The target is phosphohistidine phosphatase SixA from Echinimonadaceae.

Target sequence: MLVYIMRHGEAESLAGRDKERQLTPLGSSECALVGRWLSALQPKIDYVLSSPYVRAQQSLEAVKTSWHFGHAVEETHEYLIPAAHAEQAAGYLWELANAKAVSSVLVLSHMPLVSFLVEALDSAKQSPIFWTSGVACLELDIETQMGALKWIKAPNECR

Starting minibinder: RRRFVREFIRELRRVLRRFRARFSEEQVRRFIEALRRFARENTVDDEREFRRQFLRVVYRVFRREFPNFDERIMEELERILLRYLQ

All structures and effects on binding here are computed, not measured, and reflect how a structure prediction model judges each interface.

## Round 1

Arg56Leu + Tyr59Phe + Arg63Leu + Leu82Arg is expected to enhance affinity over the starting design, and becomes the parent. On binder helix 3, Leu56 trades hydrogen bonds to target Ser115 and Ser127 for contact with Ile129. Phe59 stays against target Met111, Pro112 and Phe116, and Leu63 now reaches Pro112 too. Nonpolar side chains plausibly suit this greasy patch better. On helix 4, Arg82 keeps the contact with target Trp131 and adds a hydrogen bond to the Phe130 backbone, despite lying near Arg7. The four mutations share the credit.

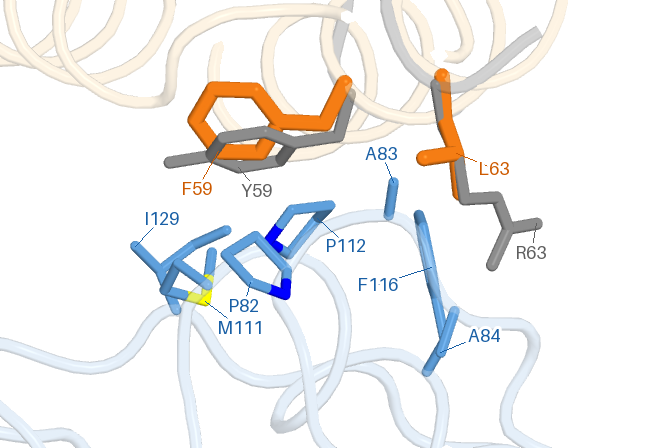
Arg63Leu and Tyr59Phe, with old side chains in gray, new ones in orange, and target residues including Ala83, Met111, Pro112 and Phe116 in blue. Each close-up shows one of several predicted models, with close polar atoms joined by dashes; a bond that most other predictions lack is treated as absent in the text.

## Round 2

Leu56His + Arg60Lys + Pro67Lys + Glu71Gln gives a large predicted loss. The parent's Glu71 forms a salt bridge with target Arg55 and hydrogen bonds with His8 and His110, whereas neutral Gln71 only rests against target Pro82. Lys60 preserves the salt bridge to target Glu119, so the missing carboxylate is the likelier culprit.

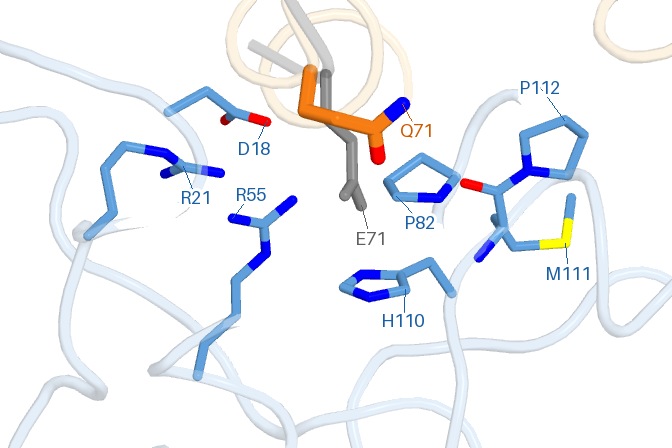
Glu71Gln among target Asp18, Arg55, Pro82 and His110.

## Round 3

Leu55Tyr + Phe59His + Phe69Val is expected to reduce affinity. Tyr55 adds contact with target Met111, but the more polar His59 lets go of Met111 and Phe116, keeping only Pro112. In the binder's loop, Val69 no longer reaches target Pro82 and Ala83. The packing lost with the two phenylalanines probably outweighs what the tyrosine adds.

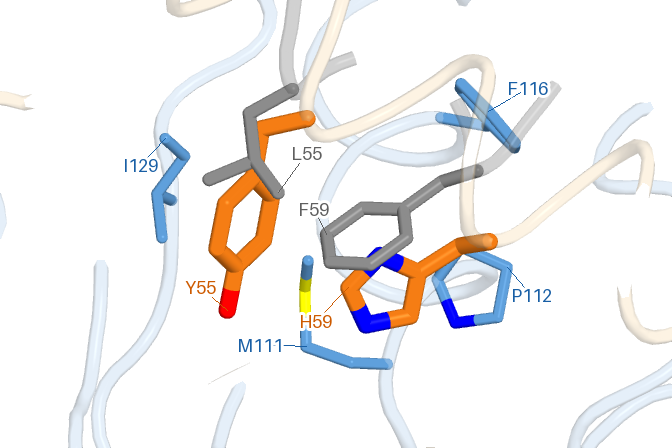
Phe59His and Leu55Tyr beside target Met111, Pro112, Phe116 and Ile129.

## Round 4

With Leu56Phe + Phe59Met + Pro67Leu, the predicted loss is large. The binder cannot be placed reliably, leaving only the parent's contacts to reason from. There, Leu56 lies against target Ser127 and Ile129, and Phe59 covers the neighboring hydrophobic patch. A bulky ring at 56 and a flexible chain at 59 may spoil that fit, even though both are nonpolar.

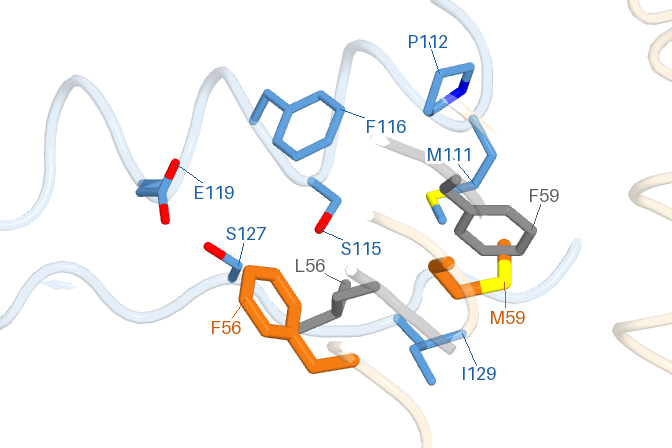
Phe59Met and Leu56Phe with target Met111, Phe116, Ser127 and Ile129.

## Round 5

Met74Arg + Glu78Asp + Arg82Glu is expected to reduce affinity sharply, and the modelled binding mode is uncertain. Arg74 puts a charge where methionine touches target Pro112, Asp78 shortens the side chain that pairs with target Arg7, and Glu82 cannot donate arginine's hydrogen bond to the target backbone. Any of these could contribute.

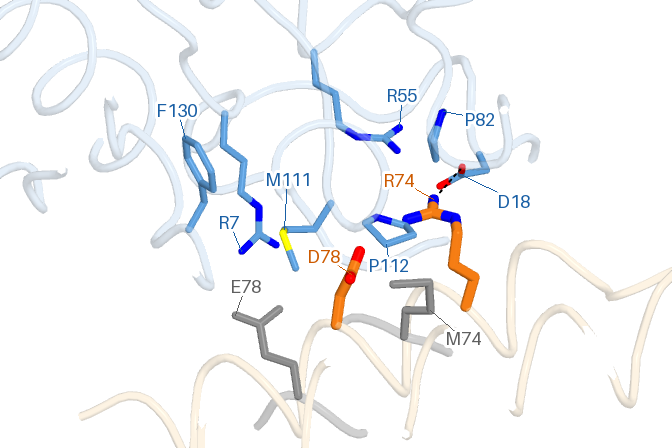
Met74Arg and Glu78Asp near target Arg7, Met111 and Pro112.

## Round 6

For Glu75Ile + Arg82Ile, the prediction is a large loss. No dependable complex emerges. Isoleucine can replace neither the salt bridge from binder Glu75 to target Arg21 nor the hydrogen bond from binder Arg82 to target Phe130, so helix 4 presumably loses polar anchors at both sites.

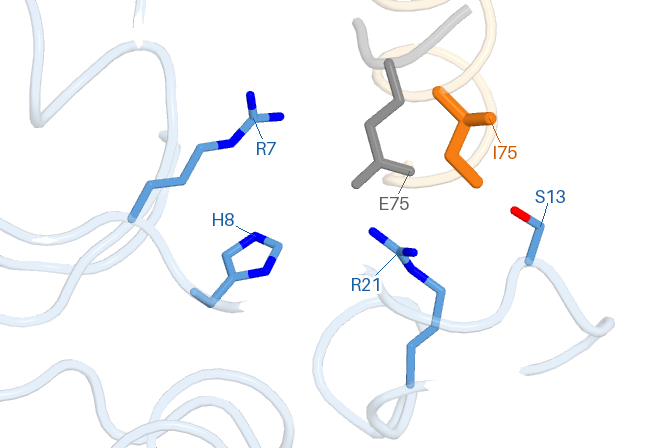
Glu75Ile, laid onto the parent's pose, with target Arg7, His8, Ser13 and Arg21.

## Round 7

Leu63Ile + Glu75Tyr + Arg82Met comes out as a predicted loss. Tyr75 gives up the salt bridge but lies against target Ser13, Leu14 and Arg21, hydrogen bonding to the Leu14 backbone. The binder shifts, Ile63 loses target Pro112 and Phe116, and Met82 only grazes the surface. The new contacts with the target's loop apparently do not make up for the lost charge pair and thinner packing.

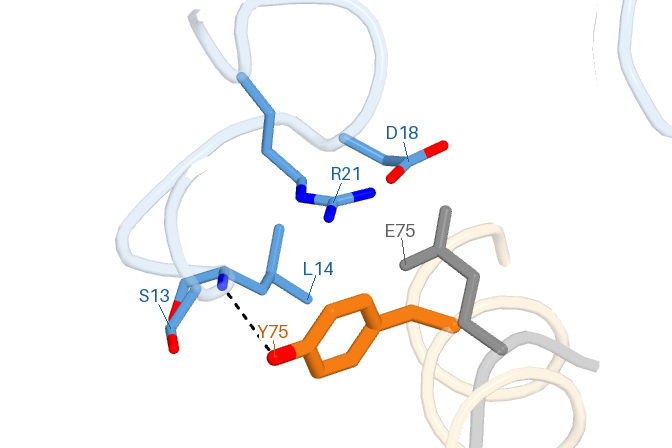
Glu75Tyr with target Ser13, Leu14, Asp18 and Arg21, the parent laid onto the new pose.

## Round 8

Phe59Glu + Glu78Leu is expected to reduce affinity greatly. The variant's placement is unreliable, but both mutations run against the chemistry seen in the parent. Glu59 brings a carboxylate to the target's hydrophobic patch, where shedding water would be costly, and Leu78 removes one that pairs with target Arg7.

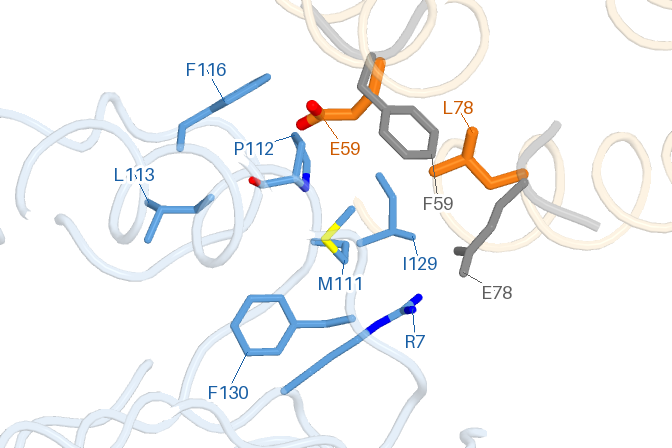
Phe59Glu and Glu78Leu, laid onto the parent's pose, with target Arg7, Met111, Pro112 and Phe116.

## Round 9

Leu63Met + Phe69His + Arg72Glu + Glu78Val produces a large predicted loss, with no trustworthy geometry to inspect. The parent's Arg72 hydrogen bonds to the backbone of target Leu14 and Gly16, a donor role that glutamate cannot fill. Val78 also forfeits the pairing with target Arg7, and His69 makes a packing residue more polar, so there are several possible causes.

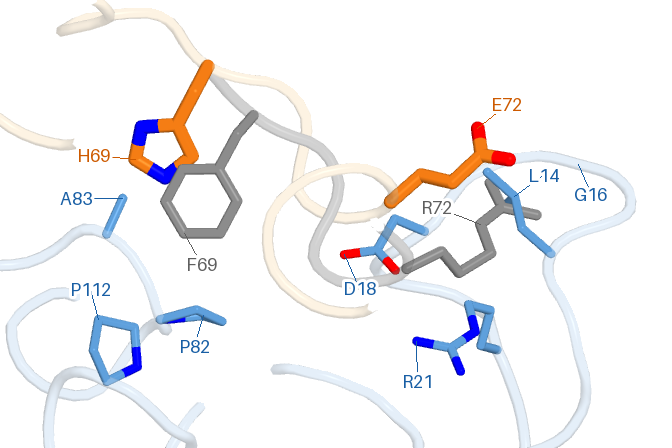
Arg72Glu and Phe69His with target Leu14, Gly16, Arg21, Pro82 and Ala83.

## Round 10

Ile32Val + Leu81Tyr gives a predicted gain and is carried forward as the new parent. Binder Leu81 has no lasting contact with the target, while the longer Tyr81 reaches from helix 4 to target Ile129. Position 32, on helix 2, stays out of the interface. The added packing is the more natural explanation, though the tyrosine is not tested alone.

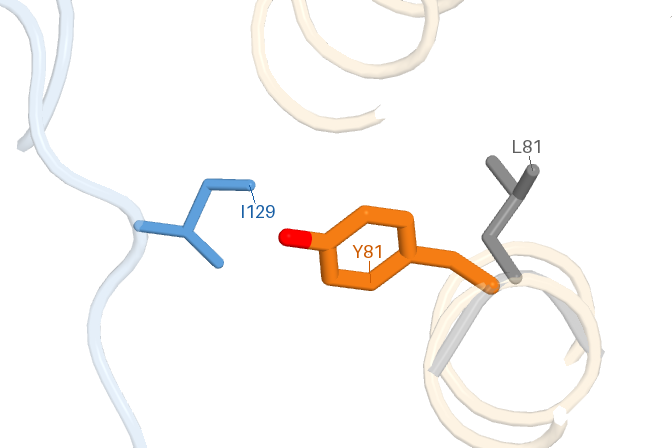
Leu81Tyr next to target Ile129.

## Round 11

Glu49Ala + Arg52His + Leu55Met is expected to enhance affinity, so all three join the parent. His52 keeps arginine's hydrogen bond to the target Ser127 backbone and its contact with Ile129, and also packs against Pro128. Met55 only brushes target Ile129, while binder Phe59 gains packing there and on Phe116. Ala49 makes no stable contact. Helix 3 may simply sit more snugly along this target loop.

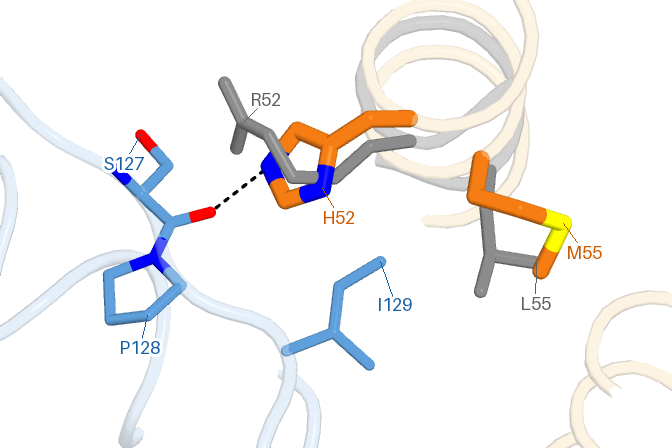
Arg52His and Leu55Met along target Ser127, Pro128 and Ile129.

## Round 12

Arg60Asn + Asp70Phe + Arg72Met + Arg82Gln leads to a steep predicted loss. Asn60 drops the salt bridge to target Glu119, Met72 releases the target loop around Leu14 and Gly16, and Gln82 hardly reaches target Trp131. The binder moves, and its His52 loses hold as well. Phe70 removes a like-charge pairing with target Asp18 and finds Met111, but that does not appear to compensate.

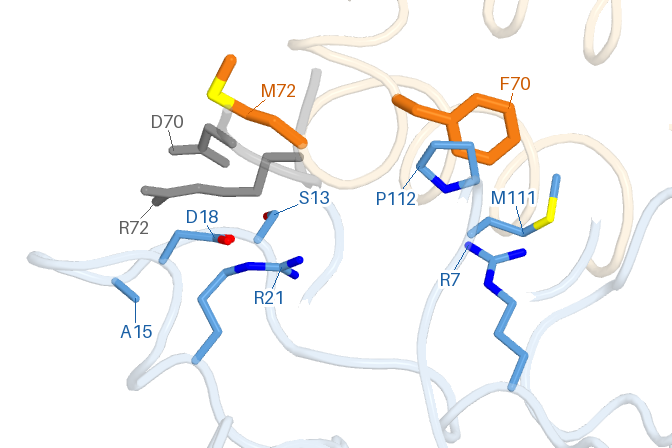
Arg72Met and Asp70Phe with target Ser13, Asp18, Arg21 and Met111.

## Round 13

Arg22Leu + Gln53Glu leaves predicted affinity about the same, and the parent is kept. Neither position, on binder helices 1 and 3 respectively, has a persistent target contact before or after, which fits the neutral result.

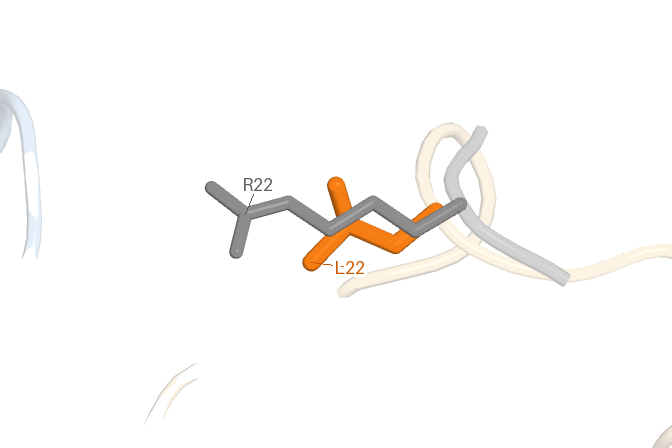
Arg22Leu, with no target residue close enough to draw.

## Round 14

Phe69Ser + Glu71Leu + Glu75Leu + Tyr81Phe is expected to reduce affinity severely. The model finds no convincing way to seat this variant. The leucines remove the carboxylates that pair with target Arg7, Arg55 and Arg21 in the parent, and Ser69 lacks the ring that covers target Pro82, Ala83 and Pro112. These changes seem more damaging than removing the hydroxyl at 81.

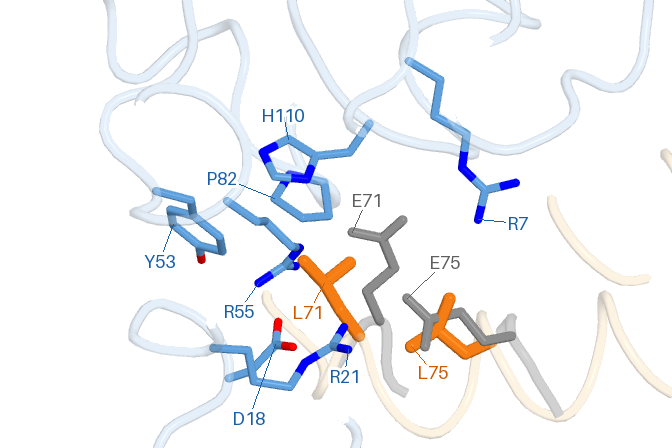
Glu71Leu and Glu75Leu, laid onto the parent's pose, with target Arg7, Arg21, Arg55 and His110.

## Round 15

With Arg14Glu + Phe23His + Met74Val, essentially no change in affinity is predicted, and none of the three is retained. Binder positions 14 and 23 remain out of contact. Val74 touches target Met111, whereas Met74 has no steady partner in the current parent, so an extra contact need not mean a better design.

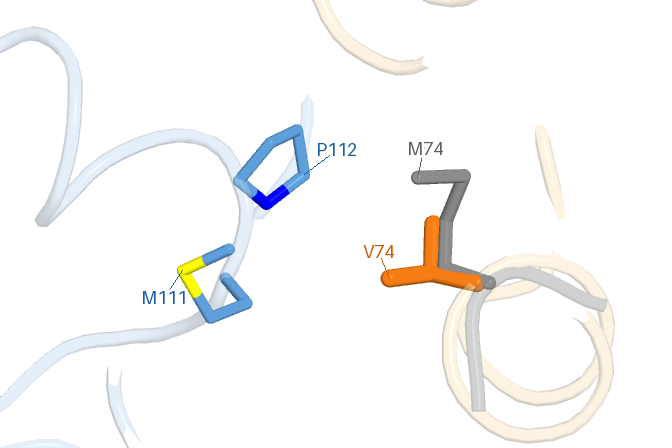
Met74Val beside target Met111 and Pro112.

## Round 16

Phe69Asn + Glu75Arg + Arg82Gln brings a large predicted loss. Reversing the charge at 75 breaks the salt bridge to target Arg21, and in a shifted complex Arg75 meets target Gly16 and Asp18 instead. Asn69 hydrogen bonds to the target Ala83 backbone but loses both prolines, and Gln82 disengages. The new polar contacts look like poor substitutes for the old arrangement.

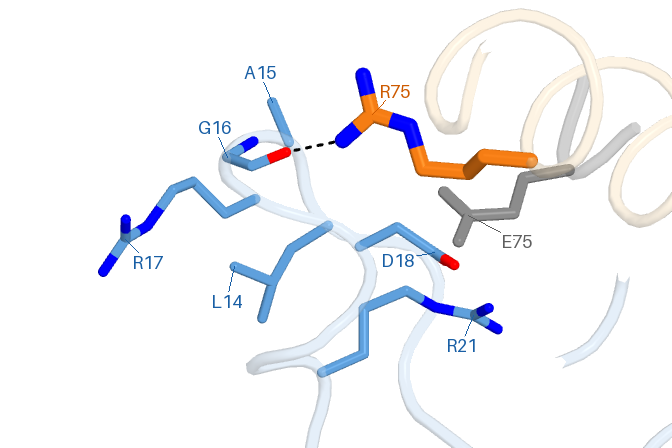
Glu75Arg with target Gly16, Asp18 and Arg21, the parent laid onto the new pose.

## Round 17

Glu71Lys + Glu75Leu is expected to reduce affinity by a wide margin, and the binder's position is left unresolved. In the parent's geometry, Lys71 would point a positive charge toward target Arg7 and Arg55, while Leu75 would deprive target Arg21 of its partner. This suggests that at least one of these glutamates is central to the interface.

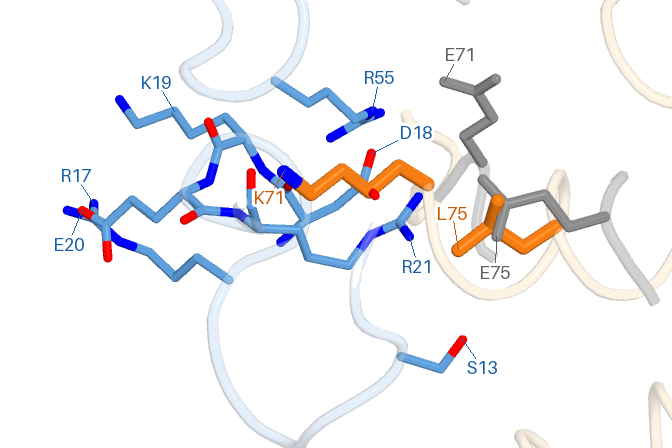
Glu71Lys and Glu75Leu, laid onto the parent's pose, with target Asp18, Arg21 and Arg55.

## What the predictions favor

The best design is the round 11 parent, which combines the mutations of rounds 1, 10 and 11. It shows a large predicted gain over the start, and its interface is modelled with confidence.

Final sequence: RRRFVREFIRELRRVLRRFRARFSEEQVRRFVEALRRFARENTVDDERAFRHQFMLVVFRVFLREFPNFDERIMEELERIYRRYLQ

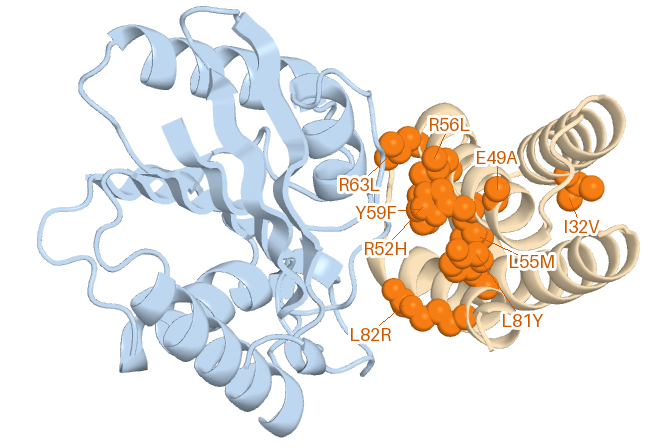
The whole final complex, with the target in pale blue, the binder in pale orange, and side chains that differ from the start as orange spheres.

The predictions favor acidic side chains on binder helix 4, facing the target's basic site. Glu71 engages target Arg7, Arg55, His8 and His110, Glu75 pairs with target Arg21, and Glu78 with target Arg7. Around them, hydrogen bond donors hold the backbone of target loops: binder Arg72 at Leu14 and Gly16, Arg82 at Phe130, and His52 at Ser127.

The target surface running from Pro82 and Ala83 through Met111, Pro112 and Phe116 to Ile129 calls for well-fitted nonpolar groups. The preferred binder has phenylalanine at 59 and 69, leucine at 56 and 63, and tyrosine at 81, with Arg60 bridging to target Glu119 at the edge. Since mutations always come in groups, each individual preference is an inference.

On this evidence, avoid neutralizing, reversing or shortening the three glutamates, putting polar or smaller residues at 59 and 69, or replacing Arg72 and Arg82 merely because they sit near target arginines. The predicted gains come from keeping the acidic anchors intact while refining the packing beside them.